# Substitutions in an antibody Fv directed at Brochothrix acylphosphatase

The Fv covers a surface of Brochothrix acylphosphatase formed by one face of a helix, the neighbouring strands and an acidic loop. Structures are computed rather than measured, as is every judgement that a change strengthens, weakens or preserves binding.

Target sequence: MDNLTTCEIQAYGTVQGVGFRYGTLFIARSLGLSGWVKNMPDYSVLIHVKGNKHDIITFIDKLKKGPTPSARVTKLETTWDIEPPIQTDFTIIY

Starting Fv: VH: QVQLVQSGAEVKKPGASVKVSCKASGYNVDYDLFHWVRQAPGQGLEWMGRILFKIDDTKYAPRLQDRVTMTRDTSTSTVYMELSSLRSEDTAVYYCARQEVGQPIDYWGQGTTVTVSS VL: DVVMTQSPLSLPVTLGQPASISCKSSQSLVHYDGDNPLHWFQQRPGQSPRRLIYKVSNRDSGVPDRFSGSGSGTDFTLKISRVEAEDVGVYYCMQGIRDPFTFGQGTRLEIK

Predicted starting complex, target first:
Amino acid sequence: MDNLTTCEIQAYGTVQGVGFRYGTLFIARSLGLSGWVKNMPDYSVLIHVKGNKHDIITFIDKLKKGPTPSARVTKLETTWDIEPPIQTDFTIIY
Amino acid sequence: QVQLVQSGAEVKKPGASVKVSCKASGYNVDYDLFHWVRQAPGQGLEWMGRILFKIDDTKYAPRLQDRVTMTRDTSTSTVYMELSSLRSEDTAVYYCARQEVGQPIDYWGQGTTVTVSS
Amino acid sequence: DVVMTQSPLSLPVTLGQPASISCKSSQSLVHYDGDNPLHWFQQRPGQSPRRLIYKVSNRDSGVPDRFSGSGSGTDFTLKISRVEAEDVGVYYCMQGIRDPFTFGQGTRLEIK
Repeated sequence: MDNLTTCEIQAYGTVQGVGFRYGTLFIARSLGLSGWVKNMPDYSVLIHVKGNKHDIITFIDKLKKGPTPSARVTKLETTWDIEPPIQTDFTIIY
Repeated sequence: QVQLVQSGAEVKKPGASVKVSCKASGYNVDYDLFHWVRQAPGQGLEWMGRILFKIDDTKYAPRLQDRVTMTRDTSTSTVYMELSSLRSEDTAVYYCARQEVGQPIDYWGQGTTVTVSS
Repeated sequence: DVVMTQSPLSLPVTLGQPASISCKSSQSLVHYDGDNPLHWFQQRPGQSPRRLIYKVSNRDSGVPDRFSGSGSGTDFTLKISRVEAEDVGVYYCMQGIRDPFTFGQGTRLEIK
């Protein structure tokens, strides 16, 4: 049985206007994850992701370290086992 | 066989801190969430928070977030819950409970009694 | 926070008779896959909680078939078809869909 699961990730810090969403996109695609990333009105970034739980955990670890040189993540909040995103690839949404 | 063994009972004064341990054995803990739940004498269960073992990902109950810290030691497969600025109402049995990511909570530790008295 | 409300809070039962415990949530617990992450735990006197029923109606390993769970949405029920002496303890429902995870107040089952 594959260990497929889902996660909502909300990133806080210097995460908007610093290429964070594009860095997130590249990492997610490299790990074969589906879902989306979105800027939020409170200046956080919200991510919904589906894939192998081991790969999602690697993805979160990479996001904590900053997906781009200009991004600085001060807090990540995670919620597991959410409604799966409908996307079959990983996309930026608005 | 999953086993969660917690540290022994503690007696503390108000204003002190307590750190309770929960050692997991019998399997690879990396992809588990460990929850902390407490129970005051004669009262029900209160969720305090949880930590994902592999990446130190934590989430705390809003009521406790200013006083609780959860950590882990990967070399000993042990999770910790530290509660600071103790008050008499923090007197309780503290339980750790495990949740495999994507599954419901299943196994509980034996509990650790913490008594806060002046 | 999702509030879980159990009734009754005290449940004296004659040995061999059925028992029924209600759990109501302040918000719907319907999960996207149709399962409700509503779980029941048993805490015998002096012991830690033990998982009894997970996802509304699935008995955990080693749980006797006299225990059954049912319900959906906001209304859930734990039933014991024939109470035995070993069933004495406190029963908790728990929702596991929204942080913070929350428990009902507990139902103390006693033999009268």

Numbering is sequential along each chain and follows no antibody scheme. Fv residues are marked heavy or light; unmarked residues belong to the target. Each design is made from, and compared with, the best so far, called the parent.

## Heavy L52→W

There is reason to expect that heavy L52→W makes binding much weaker. The CDR-H2 leucine rests against I57 on the target helix, whereas the variant cannot be placed reliably. The indole may be too large for this space, and leucine stays.

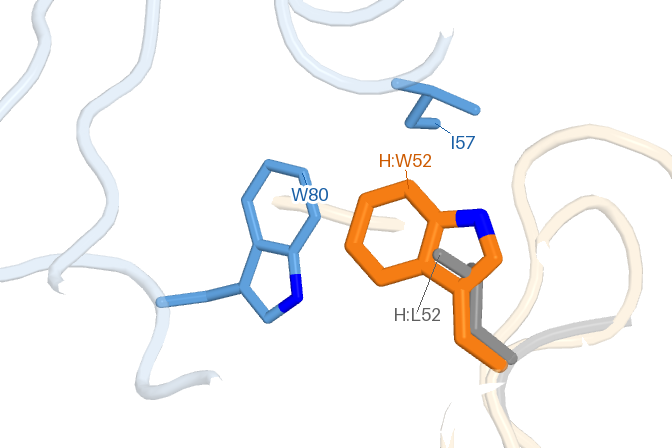
Heavy L52→W laid onto the parent's pose, with the old side chain gray, the new one orange and target I57 and W80 blue. The close-ups each come from a single predicted structure, whose polar contacts are dashed; a bond that most other predictions lack is treated as absent in the text.

## Heavy Y31→L

Heavy Y31→L is predicted to be very harmful to binding. The CDR-H1 tyrosine lies against H54 and I57; with leucine, no dependable arrangement of the complex emerges. Hydrophobicity alone seems insufficient here, and the parent stands.

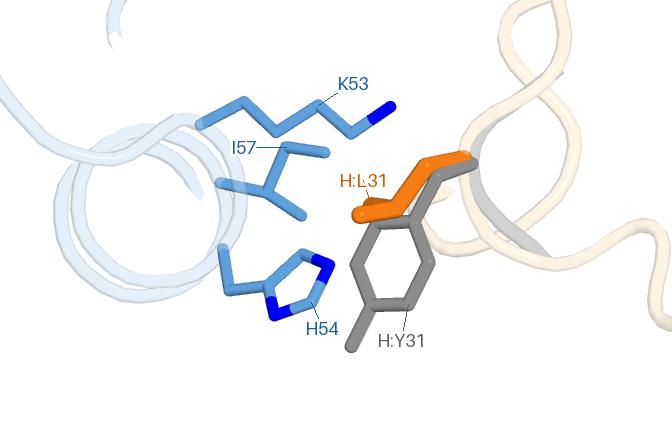
Heavy Y31→L laid onto the parent's pose, near target K53, H54 and I57.

## Heavy Y31→E

According to the structural model, heavy Y31→E decreases binding. A flexible acid replaces the ring that covers H54 and I57, and may fit them less well, although the variant's placement is too uncertain to tell. Tyrosine is kept.

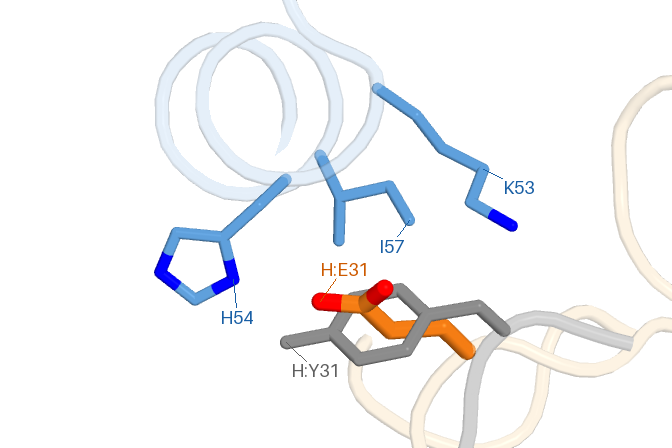
Heavy Y31→E beside target K53, H54 and I57.

## Heavy V101→Y

One would expect the heavy V101→Y variant to bind far more weakly than the parent. The CDR-H3 valine nestles against K53 and W80, and the tyrosine design has no well-defined binding mode. Crowding by the ring is a plausible cause, and the change is dropped.

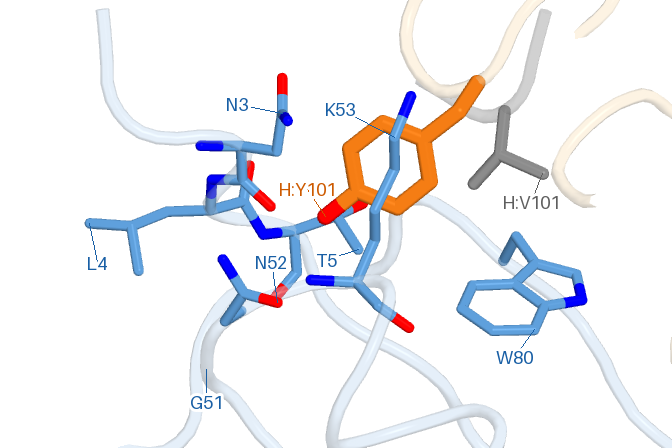
Heavy V101→Y laid onto the parent's pose, among target residues including T5, K53 and W80.

## Light H31→R

The design carrying light H31→R outperforms the parent in the predictions. The CDR-L1 histidine hydrogen-bonds to the backbone and side chain of D81. Arginine forms a salt bridge instead, and light Y32 also comes to touch D81. A full positive charge probably suits this acidic loop better than a largely neutral histidine. This design becomes the parent.

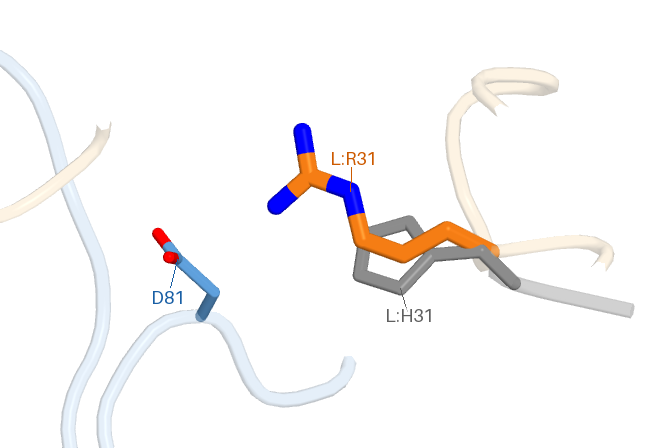
Light H31→R beside target D81.

## Light I97→L

Light I97→L does not appreciably alter predicted affinity. Neither side chain makes lasting contact with the target from this CDR-L3 position, which may explain the indifference. Isoleucine remains.

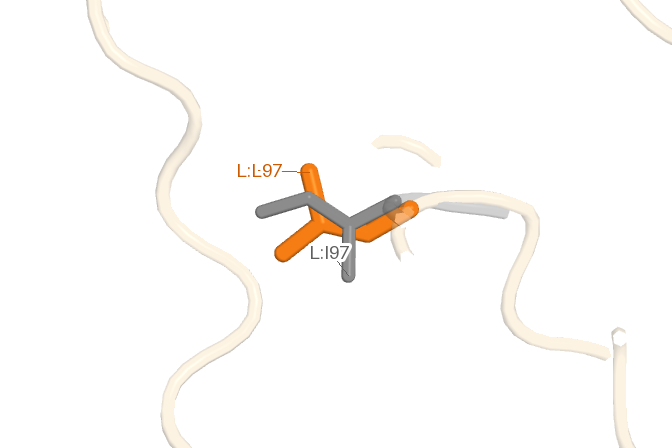
Light I97→L, with no target residue near enough to draw.

## Heavy V101→I

There is reason to expect that heavy V101→I strengthens binding. Isoleucine keeps the contacts with K53 and W80 and also reaches I57, while light Y32 loses its contact with D81. One extra carbon appears to fill space between helix and strand without the bulk of tyrosine. The change is carried forward.

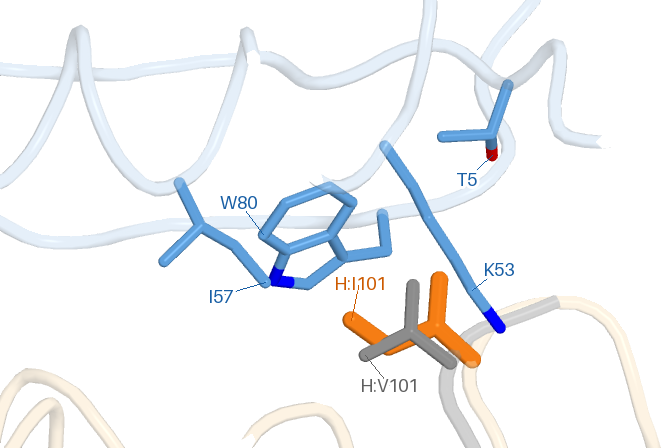
Heavy V101→I among target T5, K53, I57 and W80.

## Heavy I55→V/light R31→L

Heavy I55→V/light R31→L is computed to be very harmful to binding. Valine preserves the CDR-H2 packing against I60 and D61 and the backbone hydrogen bond to K64. Leucine gives up the salt bridge and only grazes D81. The lost charge pair is the more visible difference, but this design alone cannot apportion the effect. Neither change is kept.

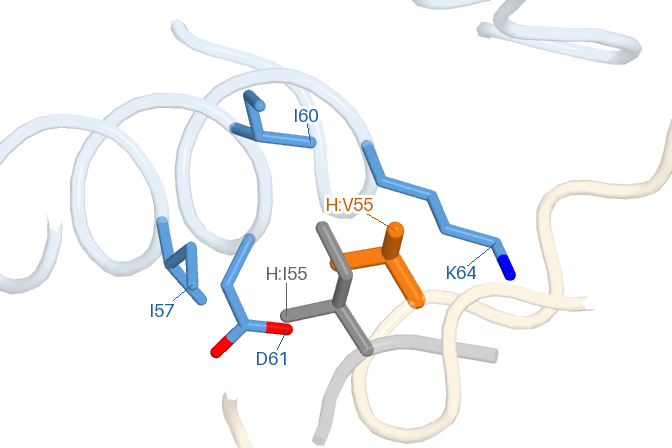
Heavy I55→V beside target I57, I60, D61 and K64.

## Heavy Y31→D

In the structural model, heavy Y31→D leaves binding essentially unaffected. Aspartate still meets H54 and I57 and adds a hydrogen bond to H54, which may compensate for the missing ring. Leucine cannot make that bond and glutamate may be too long, although both were assessed on an earlier parent. Tyrosine stays.

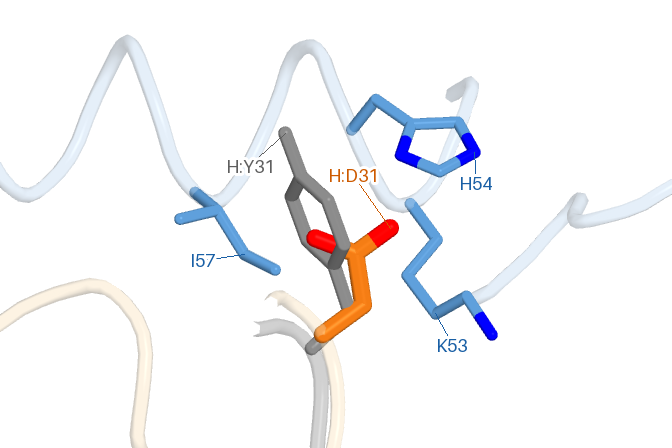
Heavy Y31→D beside target K53, H54 and I57.

## Light R31→L

With light R31→L alone, one would expect weaker binding than with the parent. The D81 salt bridge disappears and no persistent contact replaces it, so arginine is retained. The penalty is smaller than for the paired change, suggesting that heavy I55→V adds a cost there despite its preserved contacts.

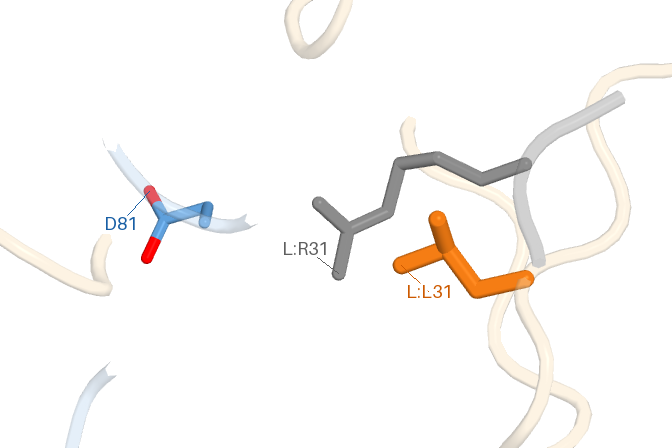
Light R31→L near target D81.

## Heavy I55→L

The heavy I55→L design roughly matches the parent in the predictions. Leucine keeps the contacts with I60, D61 and K64 and adds I57, while heavy D57 stops packing against T78. Gain and loss may cancel, and the parent is unchanged.

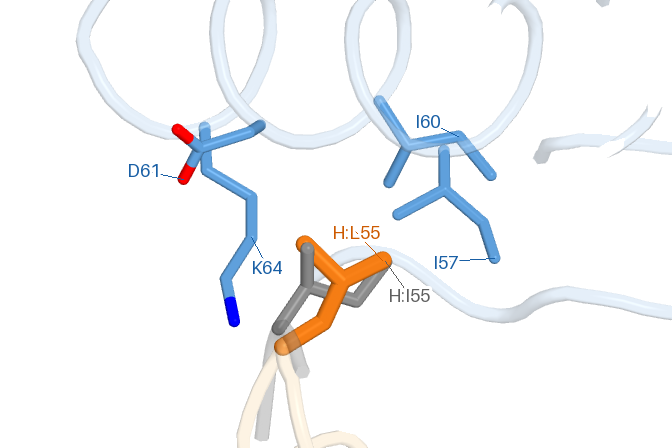
Heavy I55→L beside target I57, I60, D61 and K64.

## Light R31→N

Light R31→N decreases the modelled affinity. The short, neutral asparagine scarcely reaches D81, and renewed contact between light Y32 and D81 does not appear to make up for the salt bridge. Polarity seems a poor substitute for charge and length, so arginine stays.

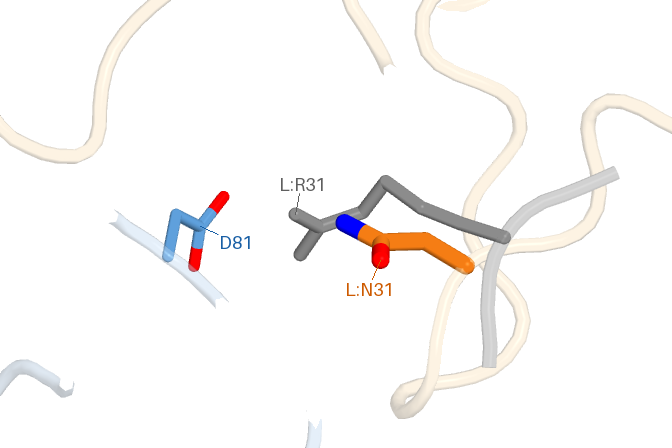
Light R31→N near target D81.

## Heavy D57→E/heavy Q103→K

There is reason to expect stronger binding from heavy D57→E/heavy Q103→K. The CDR-H2 aspartate touches and hydrogen-bonds to T78; the longer glutamate also bonds to the T78 backbone and lies against E77. Heavy I55 loses its contact with D61. Neither residue at heavy 103 steadily engages the target. The added strand contacts are a plausible explanation, but this design does not separate the changes. Both are carried forward.

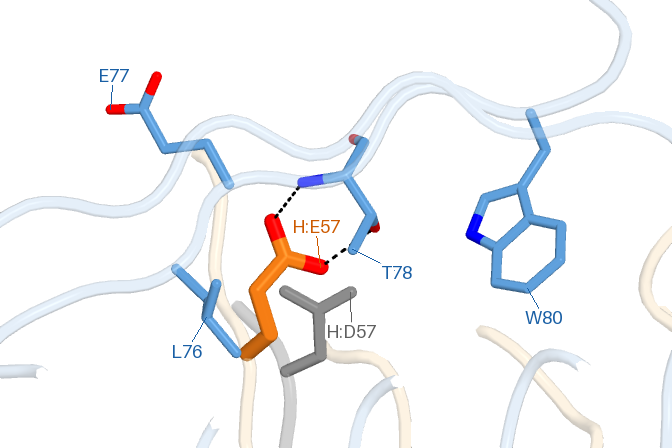
Heavy D57→E beside target L76, E77, T78 and W80.

## Heavy I55→T

Heavy I55→T is predicted to be strongly detrimental to binding. Threonine keeps the I60 and K64 contacts and touches D61, and heavy D56 gains a salt bridge to K64. However, heavy L52 leaves W80, and heavy K59 loses its bond to the T78 backbone. A smaller, more polar residue may unsettle the seating of CDR-H2. Isoleucine is kept.

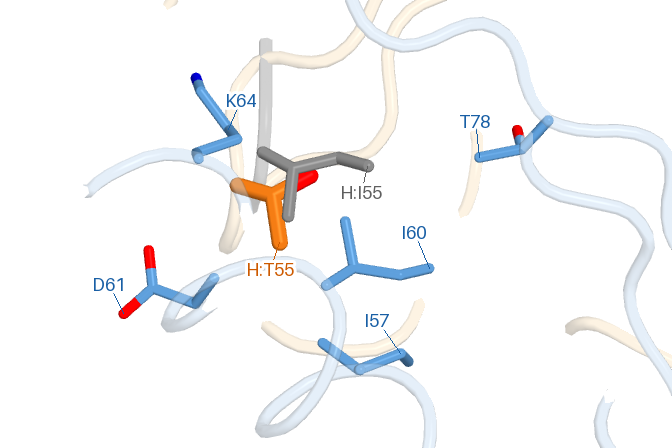
Heavy I55→T with target I57, I60, D61, K64 and T78.

## Light Y32→M

According to the structural model, light Y32→M decreases binding. Tyrosine spans I82, E83 and P84, whereas methionine meets only E83, although light R31 gains packing against D81. The broad ring probably covers this loop better than a narrow, flexible chain, and it is retained.

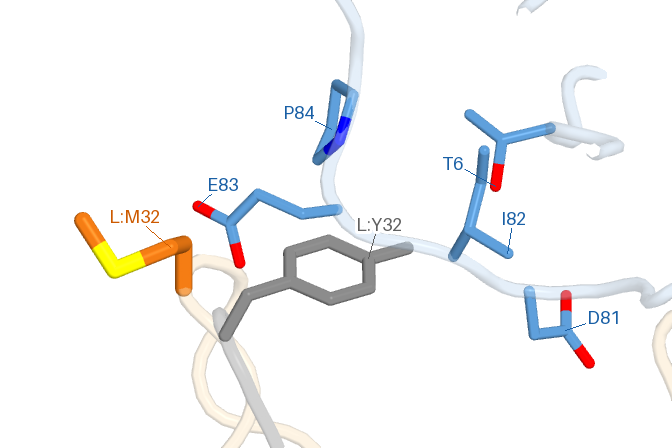
Light Y32→M with target T6, D81, I82, E83 and P84.

## Light D99→E

One would expect the light D99→E variant to bind more tightly than the parent. Neither acid holds a steady contact with the target from CDR-L3, so the contacts do not explain the gain. This design becomes the parent.

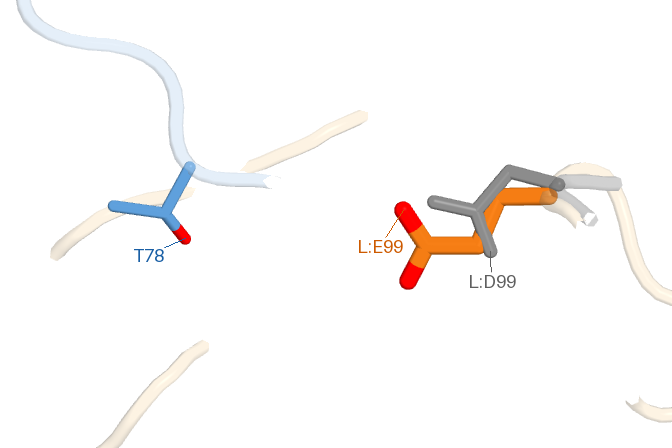
Light D99→E near target T78.

## Heavy E57→D

The heavy E57→D design underperforms the parent in the predictions. Aspartate still engages T78 but loses E77 and the bond to the T78 backbone. Heavy I101 trades its K53 contacts for T5, and heavy R50 gains a hydrogen bond to T78. Because heavy K103 is still present, this reversal supports a contribution from glutamate itself, probably through its reach. Glutamate stays.

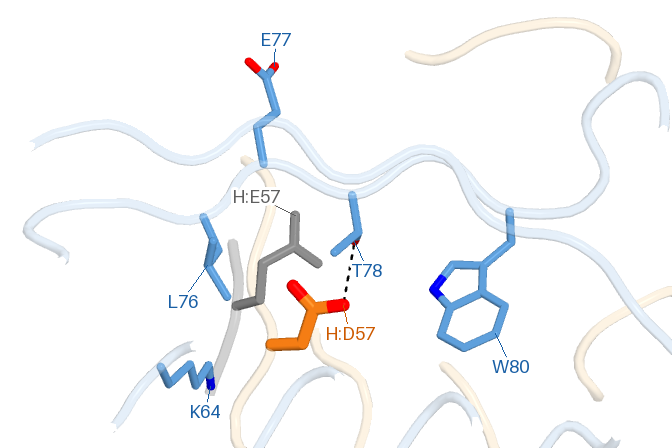
Heavy E57→D with target K64, L76, E77, T78 and W80.

## Heavy D57→E/V101→I/Q103→K with light H31→R/D99→E

The best design combines these five changes. It ranks far above the starting Fv, and its interface is predicted with confidence.

Final Fv: VH: QVQLVQSGAEVKKPGASVKVSCKASGYNVDYDLFHWVRQAPGQGLEWMGRILFKIDETKYAPRLQDRVTMTRDTSTSTVYMELSSLRSEDTAVYYCARQEIGKPIDYWGQGTTVTVSS VL: DVVMTQSPLSLPVTLGQPASISCKSSQSLVRYDGDNPLHWFQQRPGQSPRRLIYKVSNRDSGVPDRFSGSGSGTDFTLKISRVEAEDVGVYYCMQGIREPFTFGQGTRLEIK

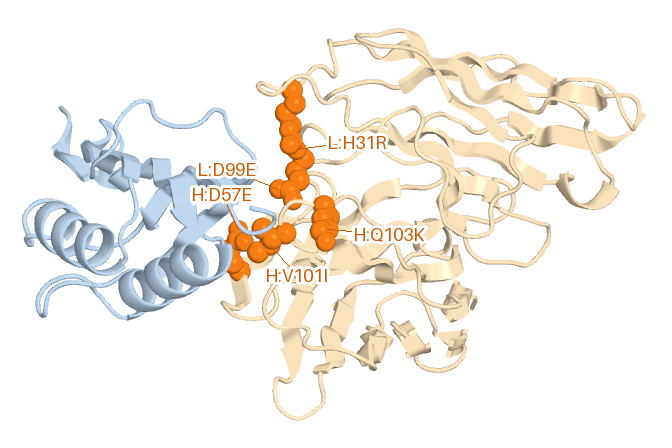
The final complex, with the target pale blue, the Fv pale orange and side chains that differ from the start as orange spheres.

Along the helix and W80, the predictions favor medium-sized aliphatic residues: leucine at heavy 52, isoleucine at heavy 101, and isoleucine or leucine at heavy 55. Heavy 31 accepts tyrosine or aspartate against H54 and I57. At the strand, they favor glutamate at heavy 57, long enough to reach the T78 backbone. At the acidic loop, they favor arginine at light 31 and tyrosine at light 32. Glutamate is preferred at light 99 for no evident structural reason. Heavy R50, K54, K59 and E100 also contact the target but were not varied.

The predictions disfavor large aromatics at heavy 52 and 101, threonine and probably valine at heavy 55, leucine or glutamate at heavy 31, a shorter acid at heavy 57, neutral residues at light 31 and methionine at light 32.